Interviewer: We start with a nanobody against the MPN domain of the UPF0758 protein Rpic_2712 from Ralstonia pickettii.

The target sequence is: TFESAQSVKDFLRLTLGHRPHEVFACFFLDVRHRLIAWEELFRGTLTEARVYPREIAKRALHHNAAAVILAHNHPTGNTEPSESDVILTRELCRALAMLDVIVLDHMIVGRNHVYGFLEHGKM

The starting nanobody is: QVQLVESGGGLVQAGGSLRLSCAASGSSLSDYAMGWYRQAPGKQRELVAAIIFGELKYYADSVKGRFTLSRDNAKNTVYLQMNSLKPEDTAVYYCNVESGGSYWGQGTQVTVSS

How does it sit?

Designer: Much of it gathers around a target helix carrying D10, F11, R13, L14 and T15. The binder's A33, A50, I52, N96 and E98 all touch target L14, and E98 forms a salt bridge with target R13. CDR2 reaches the target's L35 and W38, while the framework meets its T15, H18 and P20. Numbering is sequential along each chain and follows no antibody scheme. All structures and binding changes here come from a model's predictions, with nothing measured.

Interviewer: The first trial changes the binder's I to L at position 52 and Y to N at position 58. What happens?

Designer: Computed binding goes up, and both CDR2 mutations enter the parent sequence, the best design so far. Residue 52 keeps target F11 but lets go of L14. Where Y58 rests against target W38, the smaller asparagine only brushes W38 and E40. These thinner contacts don't explain the gain, and neither mutation can take the credit alone.

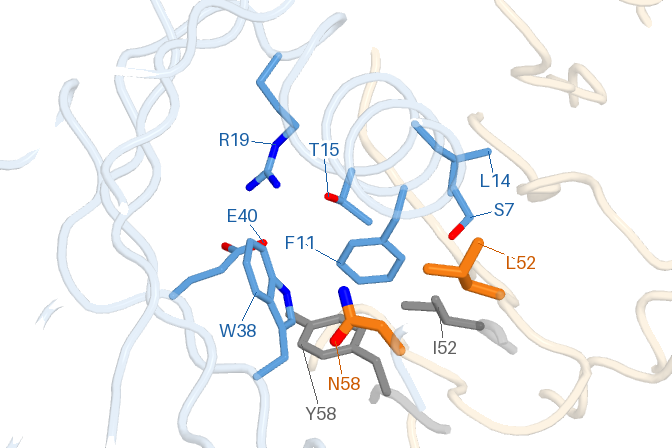
I to L at position 52 and Y to N at position 58, with old side chains gray, new ones orange, and target residues including F11, L14 and W38 blue. Only one of the repeated predictions is pictured each time, with dashes for its possible hydrogen bonds; a bond that most other predictions lack is treated as absent in the text.

Interviewer: What about Y to K at position 32 with F to G at position 53?

Designer: Computed binding rises again, so both stay. Residue 32, in CDR1, has no lasting contact in either form, and glycine gives up the phenylalanine's contacts with target F2 and S7. Framework L47 picks up target R19, but the cause of the improvement is unclear.

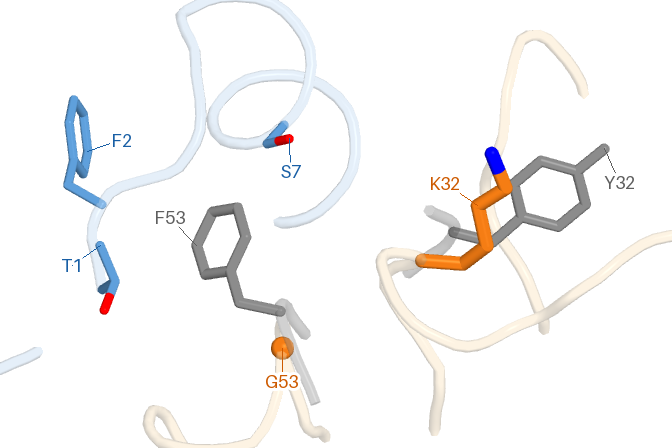
Y to K at position 32 and F to G at position 53, with target T1, F2 and S7.

Interviewer: And D to N at position 31?

Designer: Computed binding holds level, and the parent sequence keeps D31. Neither side chain engages the target steadily, which may be why removing the charge matters little.

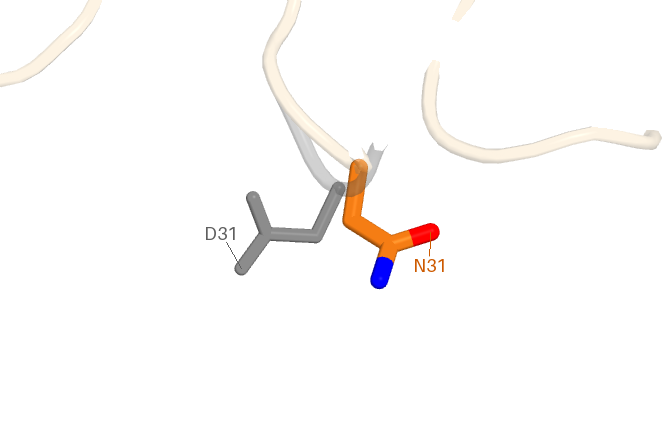
D to N at position 31, with no target residue near enough to show.

Interviewer: How does A to R at both positions 33 and 50 fare?

Designer: It sends computed binding far down, and both alanines stay. A33 lies against target D10, F11 and L14, and A50 grazes the same helix. The variant has no reliable placement, so its contacts are unknown. Probably at least one site lacks room for a long, charged side chain.

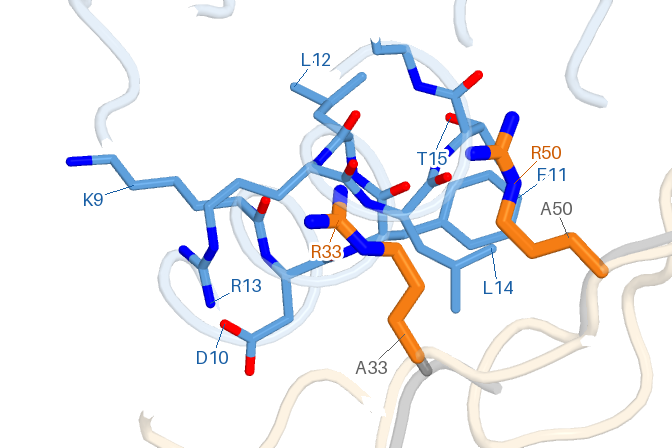
A to R at positions 33 and 50, overlaid on the parent sequence's pose beside target residues K9 through L16.

Interviewer: What does L to V at position 56 do?

Designer: It leaves computed binding about the same, so leucine remains. In CDR2, L56 touches the target's hydrophobic F11, L35 and W38. The shorter valine keeps only L35, a loss with no evident cost.

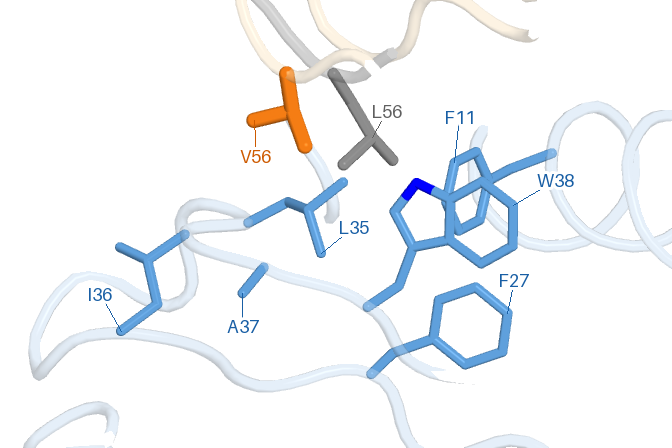
L to V at position 56, with target residues including F11, L35 and W38.

Interviewer: And G to D at position 54 with L to I at position 56?

Designer: Computed binding goes up, and the pair is carried forward. Residue 54 has no stable contact before or after. Isoleucine keeps target F11 and L35 and trades W38 for I36 and A37, while binder L52 gains target F27. Its branching may suit this hydrophobic patch, though this trial cannot separate the mutations.

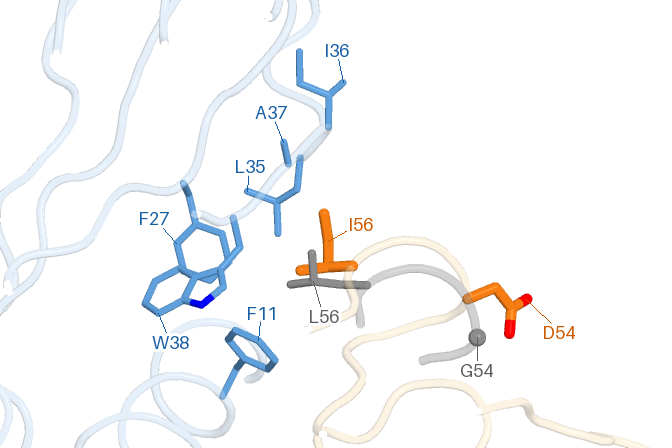
G to D at position 54 and L to I at position 56, with target residues including F11, L35, I36 and A37.

Interviewer: What comes of N to S at position 58?

Designer: Computed binding improves, and serine joins the parent sequence. Asparagine by now leans on target W38, whereas serine only skims F11, T15, W38 and E40. Meanwhile binder L52 gains target V8, and binder I56 gains target F27 and W38. A smaller side chain here may let those neighbours settle closer.

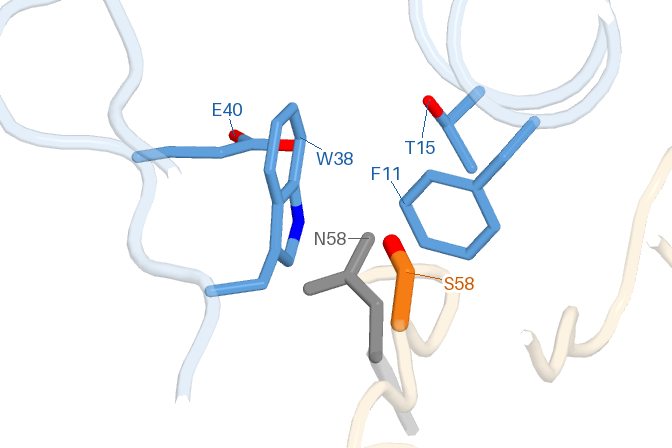
N to S at position 58, with target F11, T15, W38 and E40.

Interviewer: Take D to L at position 31 with M to F at position 34.

Designer: Computed binding is essentially unchanged, and neither is kept. Residue 31 now has a backbone hydrogen bond to target S7, which leucine preserves while adding contacts with target T1, F2 and E3. Residue 34 hardly reaches target L14 either way. Extra contact need not mean a better design.

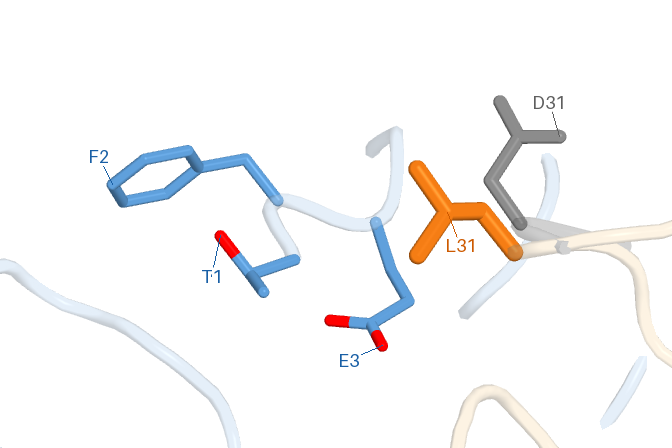
D to L at position 31, with target T1, F2 and E3.

Interviewer: What about I to F at position 56?

Designer: Computed binding drops sharply, so isoleucine stays. I56 touches target F11, F27, L35, A37 and W38, and phenylalanine keeps all but F27. That modest loss hardly explains so large a fall, but the rigid ring may fit the patch poorly.

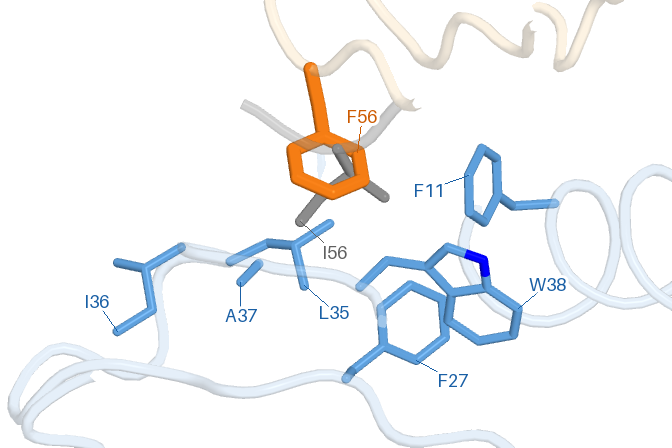
I to F at position 56, with target residues including F11, F27 and W38.

Interviewer: And A to N at position 33 with L to R at position 52?

Designer: There is a large fall in computed binding, and both are discarded. In the parent sequence, A33 meets target D10 and F11, and L52 meets target E3, S7, V8 and F11. The variant cannot be placed with confidence. Larger, polar groups probably suit the surface around F11 badly, though either mutation could be responsible.

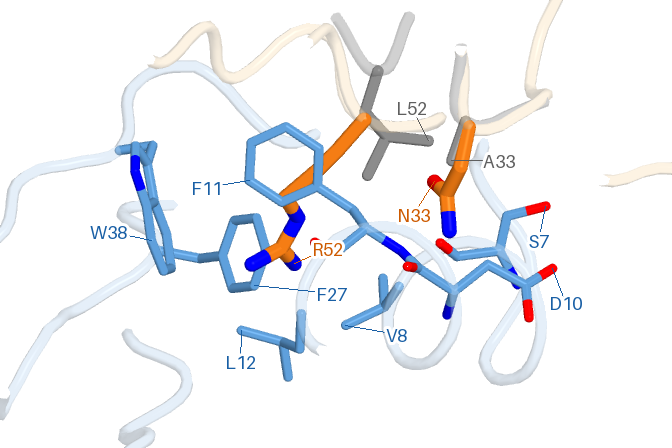
A to N at position 33 and L to R at position 52, overlaid on the parent sequence's pose near target residues including V8, D10 and F11.

Interviewer: How does I to P at position 56 turn out?

Designer: Computed binding goes down, and proline is not adopted. Residue 56 loses its hold on the hydrophobic patch, and the binder shifts, its A50 leaving target F11 as its framework gains target H18 and P20. Proline's constrained backbone and short reach may both contribute.

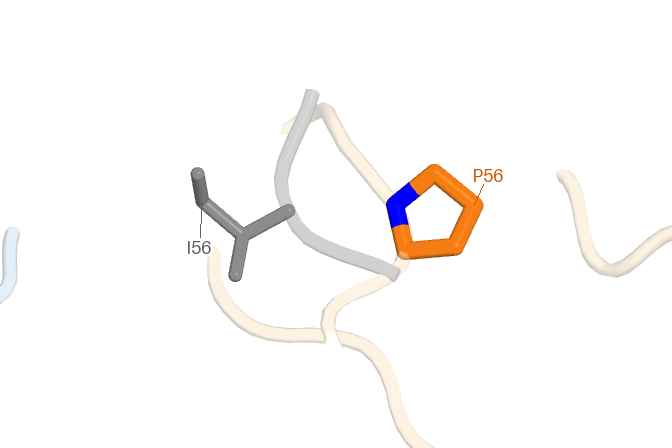
I to P at position 56, with the old binder overlaid on the new pose and no target residue near enough to show.

Interviewer: And I to L at position 56?

Designer: That lowers computed binding, so I56 remains. Leucine keeps target F11, F27, A37 and W38 but loses L35. Binder L52 also loses target V8, and binder D31 its hydrogen bond to target S7. This reversal isolates isoleucine's advantage in the current parent sequence. The two side chains are the same size, so shape is the likely reason.

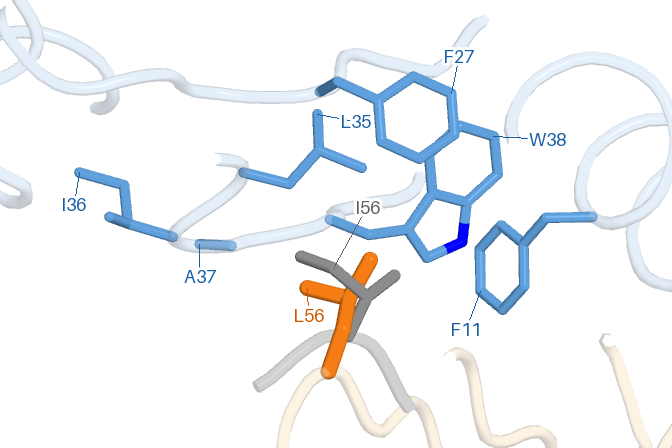
I to L at position 56, with target residues including F11, F27 and L35.

Interviewer: What follows from M to V at position 34 with E to V at position 55?

Designer: Computed binding goes up, and both enter the parent sequence. Residue 34 still just grazes target L14. In CDR2, E55 only skims target L35 and I36, whereas valine sits against I36. Replacing a charge with a nonpolar group beside that strand plausibly helps, but position 34 may contribute too.

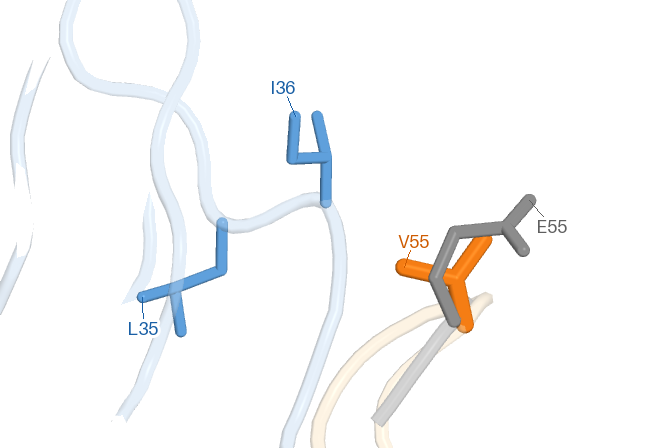
E to V at position 55, with target L35 and I36.

Interviewer: What about G to R at position 53 with V to W at position 55?

Designer: Computed binding declines, and neither is kept. Glycine lightly touches target E3, while arginine brushes S4, S7 and L35. Tryptophan retains target I36 and adds both packing and a hydrogen bond to the backbone of target L35, though binder L52 loses target E3. The added bulk may cost more than those contacts return.

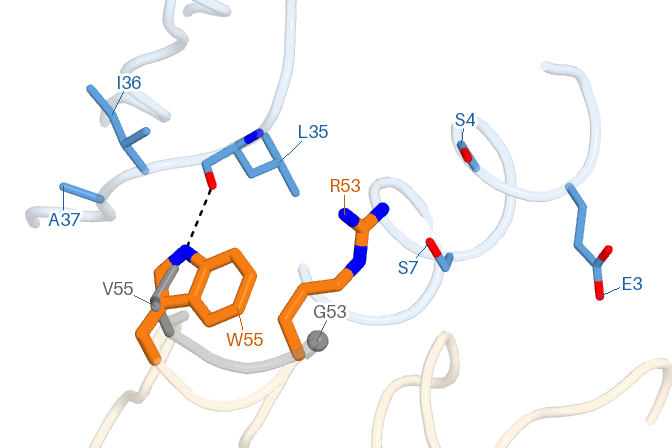
G to R at position 53 and V to W at position 55, with target residues including E3, S7, L35 and I36.

Interviewer: And I to L at position 51 with S to G at position 58?

Designer: Computed binding falls steeply, leaving the parent sequence as it is. Residue 51 loses its faint touch on target F11. S58 now rests against F11, but glycine barely reaches it. The binder shifts, and its A33 leaves target D10 and F11. Either mutation might disturb how CDR2 is supported.

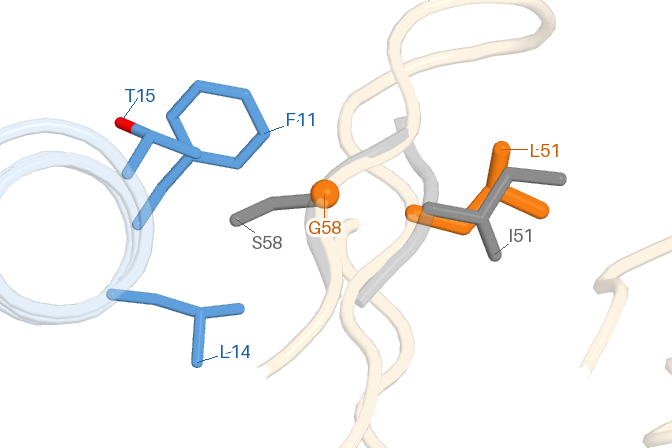
I to L at position 51 and S to G at position 58, with the old binder overlaid on the new pose near target F11, L14 and T15.

Interviewer: How about I to Y at position 51 with K to Y at position 57?

Designer: Computed binding goes down a long way, and both are dropped. Residue 51 remains marginal to target F11, residue 57 loses a light touch on target W38, and binder L52 loses target E3. Such small changes don't account for the size of the fall.

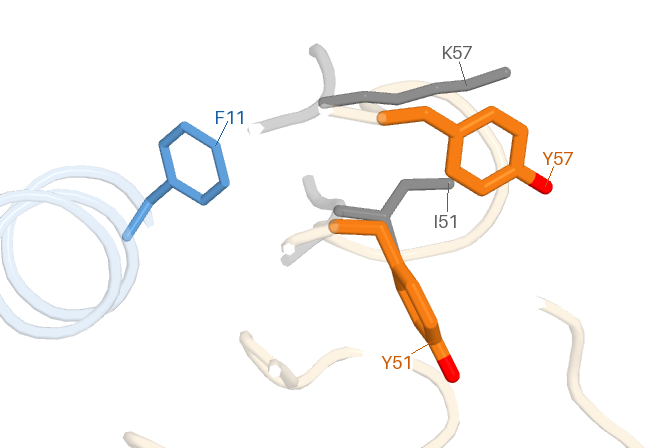
I to Y at position 51 and K to Y at position 57, with target F11.

Interviewer: And D to S at position 31 with L to W at position 52?

Designer: Computed binding is much lower, so neither is retained. Residue 31 loses its slight contact with target S7. Tryptophan keeps leucine's partners and adds target F27 and L35, but the binder shifts: its I56 loses target F27 and its A50 loses target F11. The large ring may gain contacts at its neighbours' expense, though it isn't tested alone.

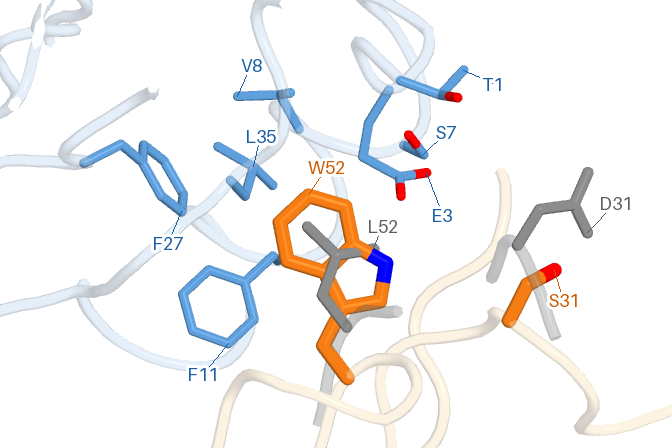
D to S at position 31 and L to W at position 52, with target residues including S7, F11, F27 and L35.

Interviewer: Which design is best overall?

Designer: The one carrying K32, V34, L52, G53, D54, V55, I56 and S58. Its computed binding is far above the starting design's, and its interface is predicted with confidence.

Its sequence is: QVQLVESGGGLVQAGGSLRLSCAASGSSLSDKAVGWYRQAPGKQRELVAAILGDVIKSYADSVKGRFTLSRDNAKNTVYLQMNSLKPEDTAVYYCNVESGGSYWGQGTQVTVSS

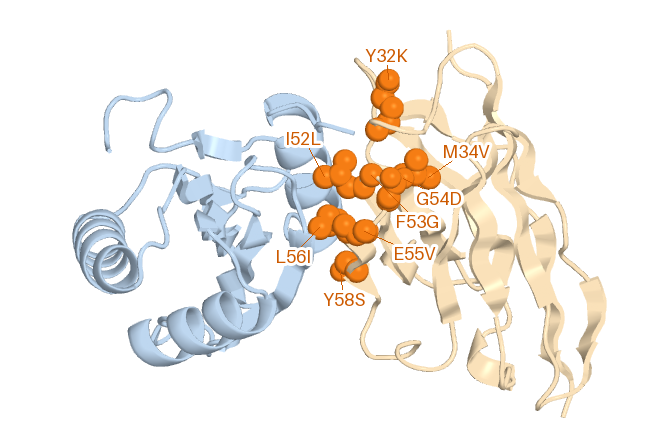
The whole final complex, with the target pale blue, the binder pale orange, and side chains that differ from the start as orange spheres.

Interviewer: So what does this target want from a binder?

Designer: The predictions favor compact side chains fitted around target F11. Binder L52 lies along the helix, and I56 spans target F11, F27, L35, A37 and W38, where isoleucine beats leucine, phenylalanine and proline. Alanines at binder positions 33 and 50 and serine at 58 complete that cluster, with valine at 55 against target I36. At the edges, binder L47 meets target T15, and binder E98 and D61 form salt bridges with target R13 and R43 respectively, although no trial tests those positions.

The predictions disfavor large or charged replacements at binder positions 33, 50 and 52, added bulk at 53 and 55 together, and changes to I51, though all those warnings rest on paired mutations. Overall, they favor a close hydrophobic fit over bigger side chains that simply touch more of the target.